User: The target is an ArsR family transcriptional regulator from Paraburkholderia terrae.

Target sequence: MPALPRHDRLPDGSAQFQIVNEINIDVIHKALANPVRRNILGWLRSPQAYFQDQEFPLDFGVCAKSIDRRCGLAQSTVSEHLKTLLSANLITSRRISQCVFFNRNESVIQAFLKHAHAKL

Starting minibinder: SIPPYLATPEAQARRVGFVREVIALDRRGELRNADGQLMDEAAPRANLRQLAEFDRRNGLAGTEPARIVREALQ

Folding the sequences together gives this model.
């Protein structure tokens, strides 16, 4: 039934299809309606510019401790902001050891920007 | 050459633990997000290469954790 999924079955003839990321427009708008969260997203565009003193490679992403230091807010407040961005799928995370590293989710951000450009 | 915030005994000790965990993840062939879910992207071996490059960029190549990383990459 729901064979749709996709459009893409690849090799055999169905051509196209592409499910890159599912986005929730309203959740993204709500996540972006806060200057701290917008700042976090902006800093994550250029980790070398804002987090050079991170003790582990920035190639893994920016760790929560680095973000806490730059925000200058209570740790619990920053944690809630990161949770909001994660729930909107605007950032991704990975855990290595005791550290959680965050990166921008570029495919979701791009899909949102494309939607906004087309509809607003 | 080694930035001061990386040179302290405490930072080096944290780095040893971190390096050992990255090696353990490489041996298991898995990577997990903050919620513990298995990620389906790049193999963990890229993490070891990134650590080796980090060591080179920061003057850490002569340290014990850097040697451990290079040995794991062999």
């Amino acid at each position: 039934m729901p064979a749709l999924p996709r459009h893409d079955r690849l090799p055999d003839g169905s051509a196209q299809f592409q499910i890159v990321n599912e986005i929730n427009i309203d959740v993204i708008h709500k996540a972006l309606a806060n200057p701290v969260r917008r700042n976090i997203l902006g800093w994550l565009r250029s980790p070398q510019a804002y987090f050079q003193d991170q003790e582990f490679p920035l190639d893994f992403g920016v760790c929560a401790k680095s973000i806490d230091r730059r925000c200058g807010l209570a740790q619990s407040t920053v944690s809630e902001h990161l949770k909001t961005l994660l729930s909107a799928n605007l950032i991704t995370s990975r855990r290595i050891s005791q550290c959680v590293f965050f990166n921008r989710n570029e495919s979701v951000i791009q899909a949102f920007l494309k939607h906004a450009h087309a509809k607003l | 050459s080694i930035p001061p915030y990386l040179a302290t005994p405490e930072a080096q000790a944290r780095r040893v633990g971190f390096v050992r965990e990255v090696i353990a993840l490489d041996r298991r062939g898995e990577l997990r997000n903050a919620d513990g879910q298995l990620m389906d992207e790049a193999a963990p071996r890229a993490n070891l290469r990134q650590l080796a490059e980090f060591d080179r960029r920061n003057g850490l190549a002569g340290t014990e954790p850097a040697r451990i990383v290079r040995e794991a990459l062999q």

Advisor: Every structure and effect here comes from comparing computed models, and none is measured.

User: Would ordering Phe18→Tyr give me a better binder than I have now?

Advisor: No, a far worse one is predicted. Phe18, in the binder's first helix, sits against target Phe56, Phe60, Ile96 and Phe101. Tyrosine yields no reliable pose, perhaps because this greasy patch cannot accommodate a hydroxyl.

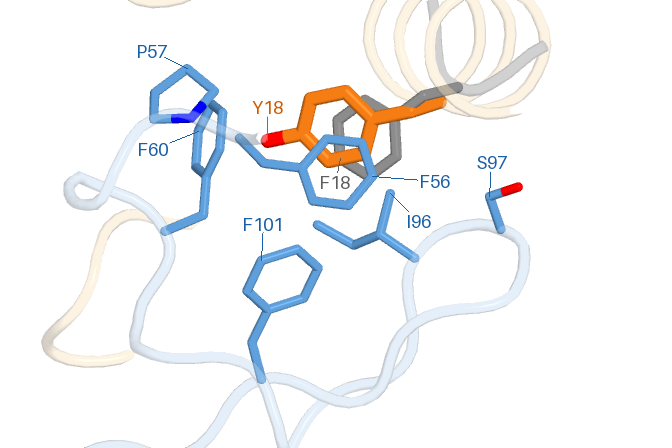
Phe18→Tyr near target Phe56, Phe60, Ile96 and Phe101, with the old side chain gray, the new orange and target residues blue. Here and below, any dashes link polar atoms that lie close in one sampled model; only those that persist from model to model count as bonds in the text.

User: Is Met39→Ile something I'd regret ordering, binding-wise?

Advisor: Not really; predicted binding is about unchanged. Either hydrophobic side chain in this binder loop rests against target Arg94. The starting design remains the incumbent.

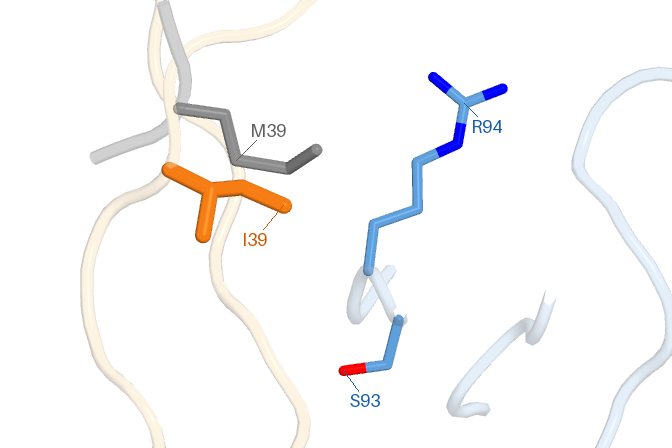
Met39→Ile beside target Ser93 and Arg94.

User: Does the Arg14→Leu variant hold on to the target more tightly?

Advisor: Seemingly not; its modelled grip loosens. Arg14, in the first helix, forms a salt bridge with target Glu55. Leucine touches target Gln98 instead, which apparently does not make up for leaving Glu55.

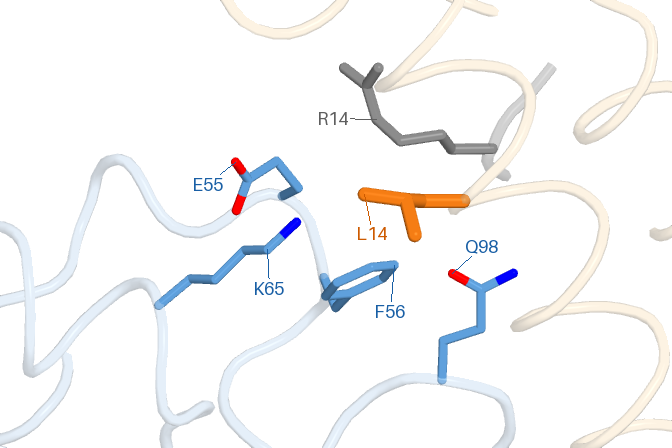
Arg14→Leu near target Glu55 and Gln98.

User: Would Arg15→Phe give me a better binder?

Advisor: No, a worse one is predicted. The neighbouring Arg15 only grazes target Phe56. Phenylalanine settles against it, but the binder shifts. Despite gains elsewhere, its Tyr5 and Leu6 lose target Gln52, Asp53 and Glu55, which may be the greater cost.

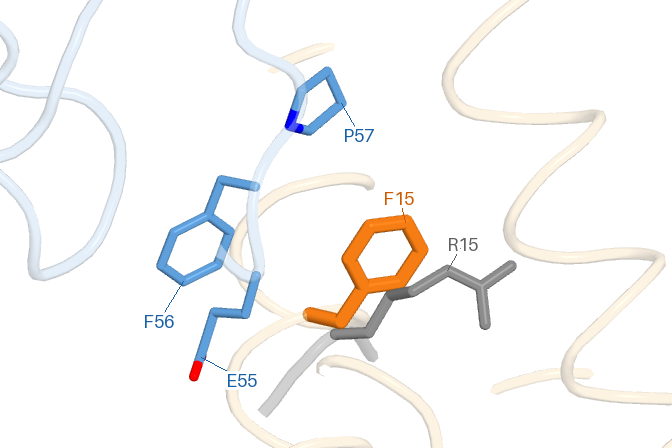
Arg15→Phe beside target Glu55, Phe56 and Pro57.

User: Would I regret ordering Phe18→Trp + Asn47→Met?

Advisor: Probably; predicted binding gets much worse. Tryptophan keeps Phe18's partners, and methionine in the second helix adds target Ile96 to Asn47's contact with target Phe60. Binder Glu21 loses Ile96. Crowding is possible, but neither mutation can be blamed individually.

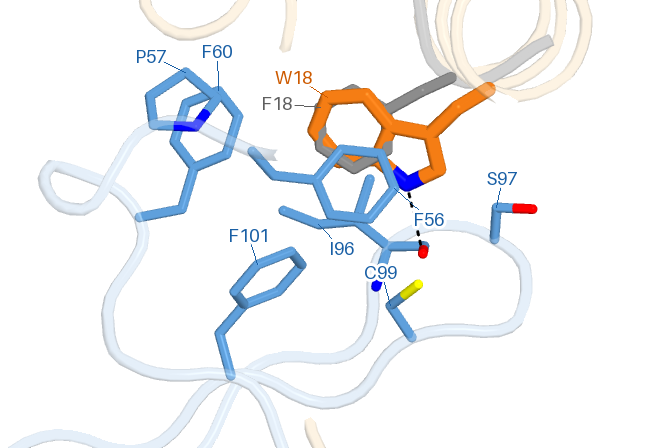
Phe18→Trp among target Phe56, Phe60, Ile96 and Phe101.

User: Does Arg14→Ile + Val69→Thr hold on more tightly?

Advisor: Seemingly yes, in the model, and this candidate becomes the incumbent. Isoleucine gives up the salt bridge but, unlike leucine, lies against target Glu55 and Phe56. The pose shifts, and binder Tyr5 trades its hydrogen bond to target Gln52 for one to Glu55. Position 69, in the binder's third helix, has no lasting contact before or after, though the credit cannot be divided.

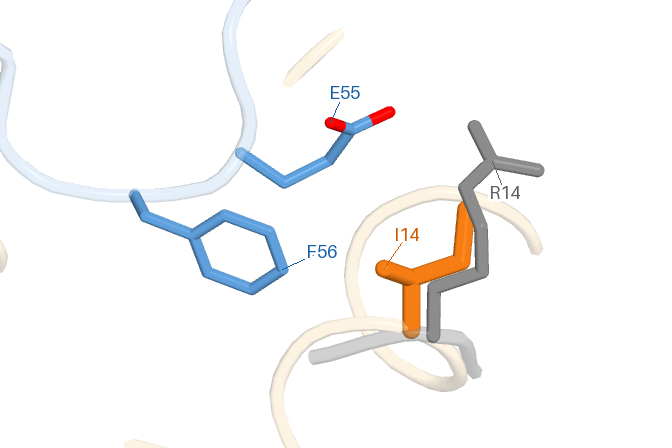
Arg14→Ile beside target Glu55 and Phe56, with the old binder overlaid on the new pose.

User: Would Tyr5→Arg improve on that incumbent?

Advisor: No, it is predicted to be far worse. Tyr5, in the binder's opening loop, touches target Asp53 and hydrogen-bonds to Glu55. Arginine bonds to the Asp53 backbone, but loses Glu55 as the pose shifts and lands near target Arg69, where like charges may repel.

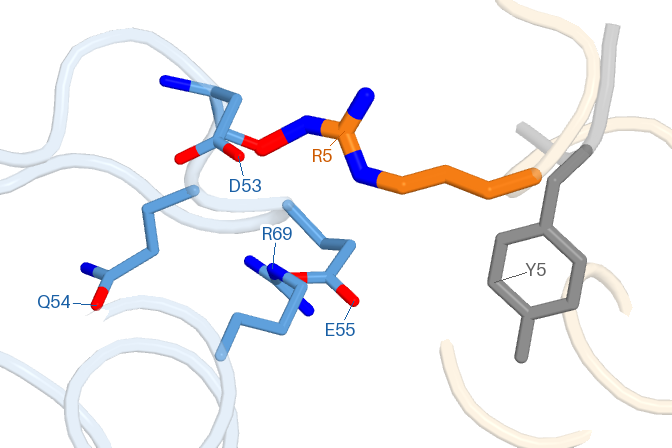
Tyr5→Arg near target Asp53, Glu55 and Arg69, with the old binder overlaid on the new pose.

User: Is Tyr5→Phe + Gln50→Asn an order I'd regret?

Advisor: Probably; computed binding falls sharply. Phenylalanine keeps the ring contacts but lacks the hydroxyl for bonding to target Glu55. Position 50, in the second helix, swaps contact with target Phe60 for a hydrogen bond to Asp59, and the binder shifts. The missing hydroxyl is a plausible cause, though it is not isolated.

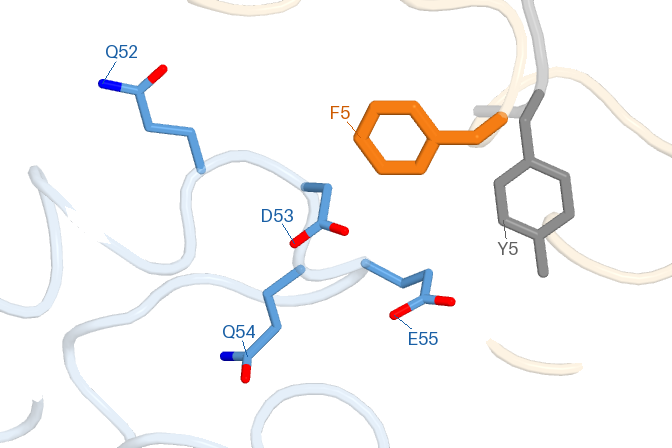
Tyr5→Phe near target Asp53 and Glu55, with the old binder overlaid on the new pose.

User: Does Phe18→Thr grip more tightly?

Advisor: Seemingly not; the predicted grip is far looser, with no dependable pose. Small, polar threonine probably cannot cover target Phe56, Phe60, Ile96 and Phe101 as the ring does.

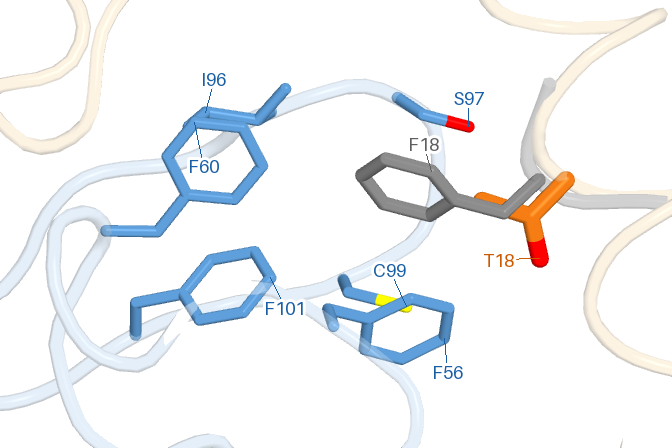
Phe18→Thr near target Phe56, Phe60, Ile96 and Phe101, with the variant overlaid on the earlier pose.

User: Would ordering Tyr5→Ile get me a better binder?

Advisor: No, a far worse one is expected, and its placement is uncertain. Isoleucine offers target Asp53 and Glu55 neither a flat ring nor a hydrogen bond, suggesting that hydrophobic bulk is not enough here.

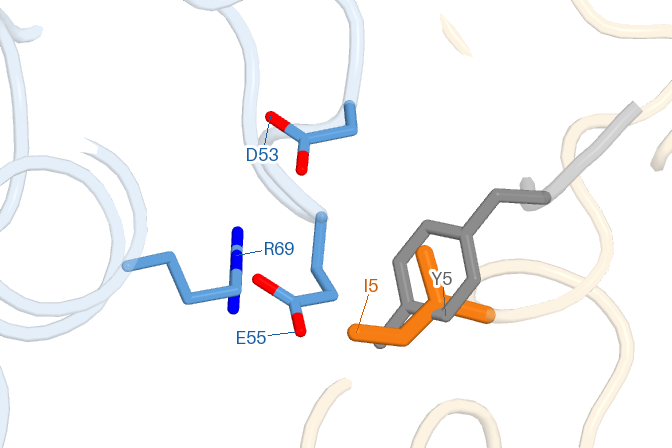
Tyr5→Ile near target Asp53, Glu55 and Arg69.

User: Would I regret Leu25→Val + Leu51→Ala?

Advisor: Probably; predicted binding gets much worse, and no convincing pose emerges. Leu25, in the first helix, only brushes target Ser97, while Leu51, in the second, covers target Pro57 and Phe60. Losing that hydrophobic cover is the likelier cause, but both side chains shrink together.

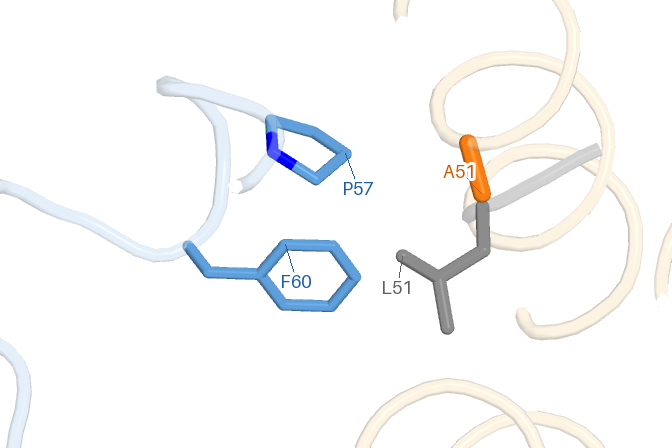
Leu51→Ala beside target Pro57 and Phe60.

User: Does the Asp26→Phe variant hold on more tightly?

Advisor: Seemingly yes, by prediction, making it the new incumbent. Neither residue at this first-helix position keeps a target contact, so the effect looks indirect. The pose shifts: binder Tyr5 leaves target Glu55 for Arg69 and the Asp53 backbone, and binder Leu6 gains Glu55 as Ile14 loses it. The contacts do not reveal why this helps.

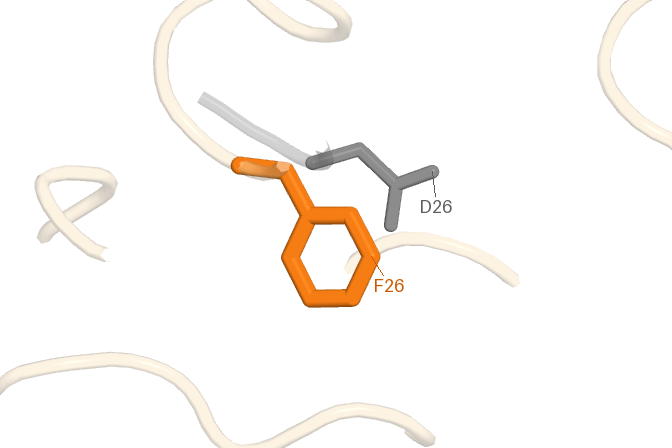
Asp26→Phe, with the old binder overlaid on the new pose and no target residue near enough to draw.

User: Would Phe18→Leu + Phe54→Leu give me a better binder?

Advisor: No, a far worse one is predicted. Leu18 stays in the hydrophobic patch but loses target Pro57 and Phe60. Binder Phe54, in the second helix, spans target Asp53, Gln54 and Glu55, whereas leucine just skims Glu55. Both rings may supply needed breadth, though their shares are unknown.

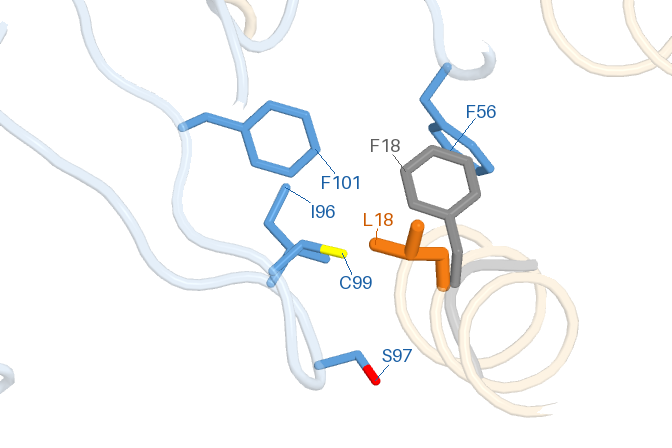
Phe18→Leu near target Phe56, Ile96 and Phe101, with the old binder overlaid on the new pose.

User: Is Glu21→Asp + Arg32→Met something I'd regret?

Advisor: Probably; modelled binding drops steeply. Glu21, in the first helix, lies against target Ile96 and Ser97; the shorter aspartate hydrogen-bonds to Ser97 but loses Ile96. In the following loop, Arg32's backbone bond to target Arg94 disappears with methionine, and binder Asn47 also loses target Asp59. Either mutation could be responsible.

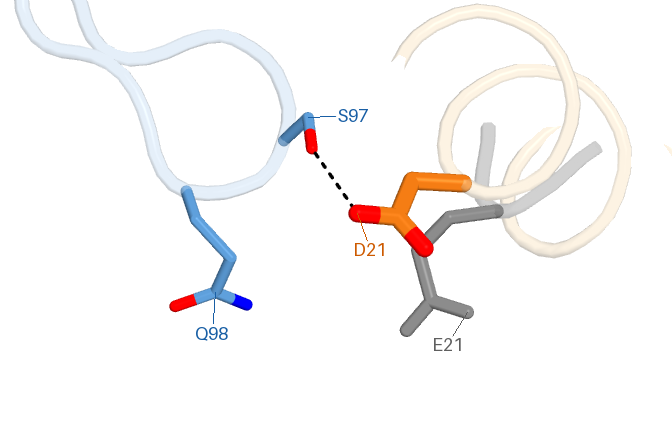
Glu21→Asp beside target Ser97 and Gln98, with the old binder overlaid on the new pose.

User: Does Leu25→Met tighten the hold?

Advisor: Seemingly not; the computed grip loosens greatly. Methionine rests on target Ile96, which leucine hardly reaches, but binder Ala34 and Asp35 lose their hydrogen bonds to target Asn103. The longer side chain may disturb that binder loop.

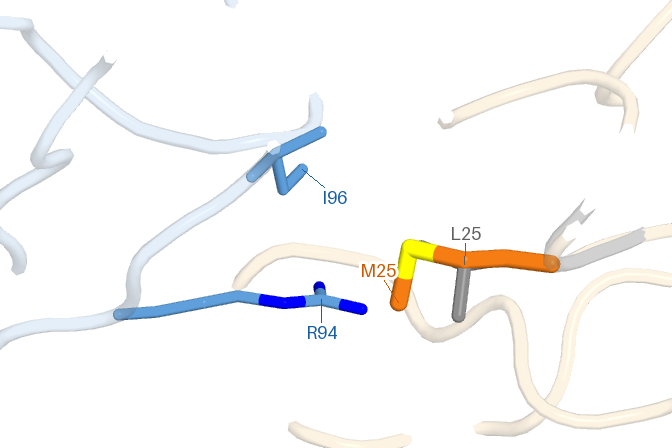
Leu25→Met near target Arg94 and Ile96.

User: Would ordering Gln50→Trp give me a better binder?

Advisor: Yes, a better one is predicted, and it becomes the incumbent. Gln50 now only grazes target Pro57, whereas tryptophan spreads across target Glu55, Phe56 and Pro57. Its broad ring probably buries surface that glutamine leaves exposed.

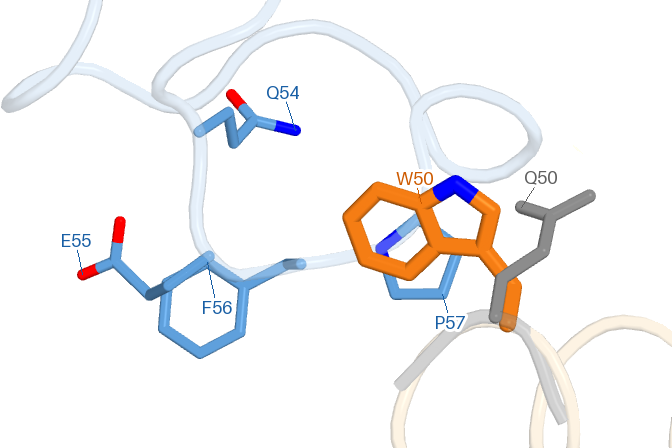
Gln50→Trp beside target Glu55, Phe56 and Pro57.

User: Would I regret ordering Glu21→Pro?

Advisor: Probably; predicted binding gets far worse, with no trustworthy pose. Proline removes the side chain that reaches target Ile96 and Ser97, and may kink the helix carrying binder Phe18.

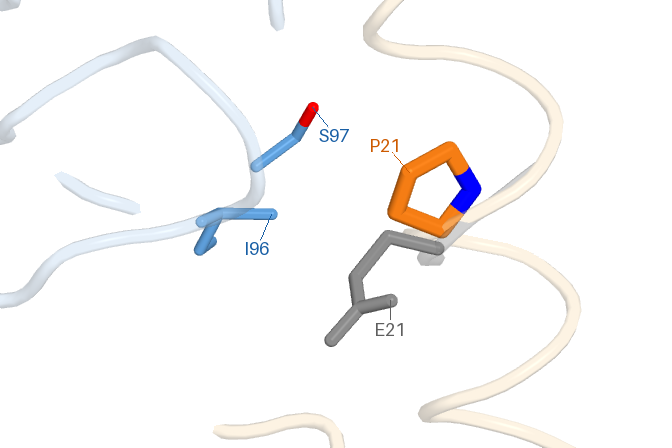
Glu21→Pro near target Ile96 and Ser97.

User: Which design comes out best?

Advisor: The one carrying Arg14→Ile + Val69→Thr + Asp26→Phe + Gln50→Trp. It is predicted to bind far better than the start, with a confidently modelled interface.

Its sequence: SIPPYLATPEAQAIRVGFVREVIALFRRGELRNADGQLMDEAAPRANLRWLAEFDRRNGLAGTEPARITREALQ

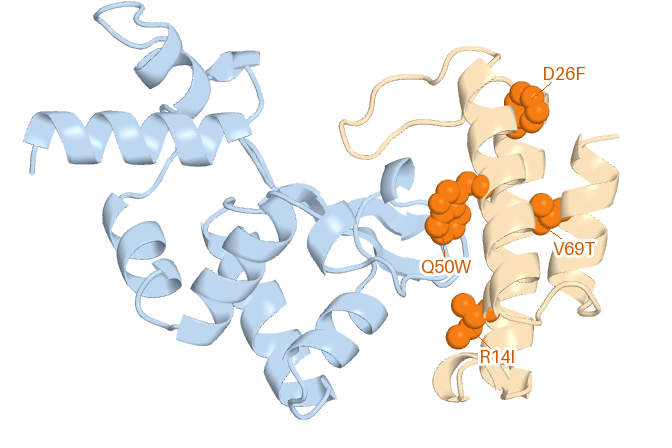
The final complex, with the target pale blue, the binder pale orange and side chains differing from the start as orange spheres.

User: What does this target want from a binder?

Advisor: The predictions favor aromatic cover over the target's Phe56, Pro57, Phe60, Ile96 and Phe101. That means phenylalanine at binder position 18, with Trp50, Leu51 and Phe54 along the target's Gln54 to Pro57 loop. At the polar edges, they favor binder Tyr5, which offers a ring and a hydrogen bond near target Asp53, Glu21 against target Ile96 and Ser97, and a binder loop from Arg32 to Asp35 that bonds to target Arg94, Asp59 and Asn103. Ile14, Thr69 and Phe26 come with gains that may act through the pose.

They disfavor resizing Phe18 or making it polar, placing positive charge near target Arg69, putting proline at binder position 21, and adding one contact at the expense of existing hydrogen bonds.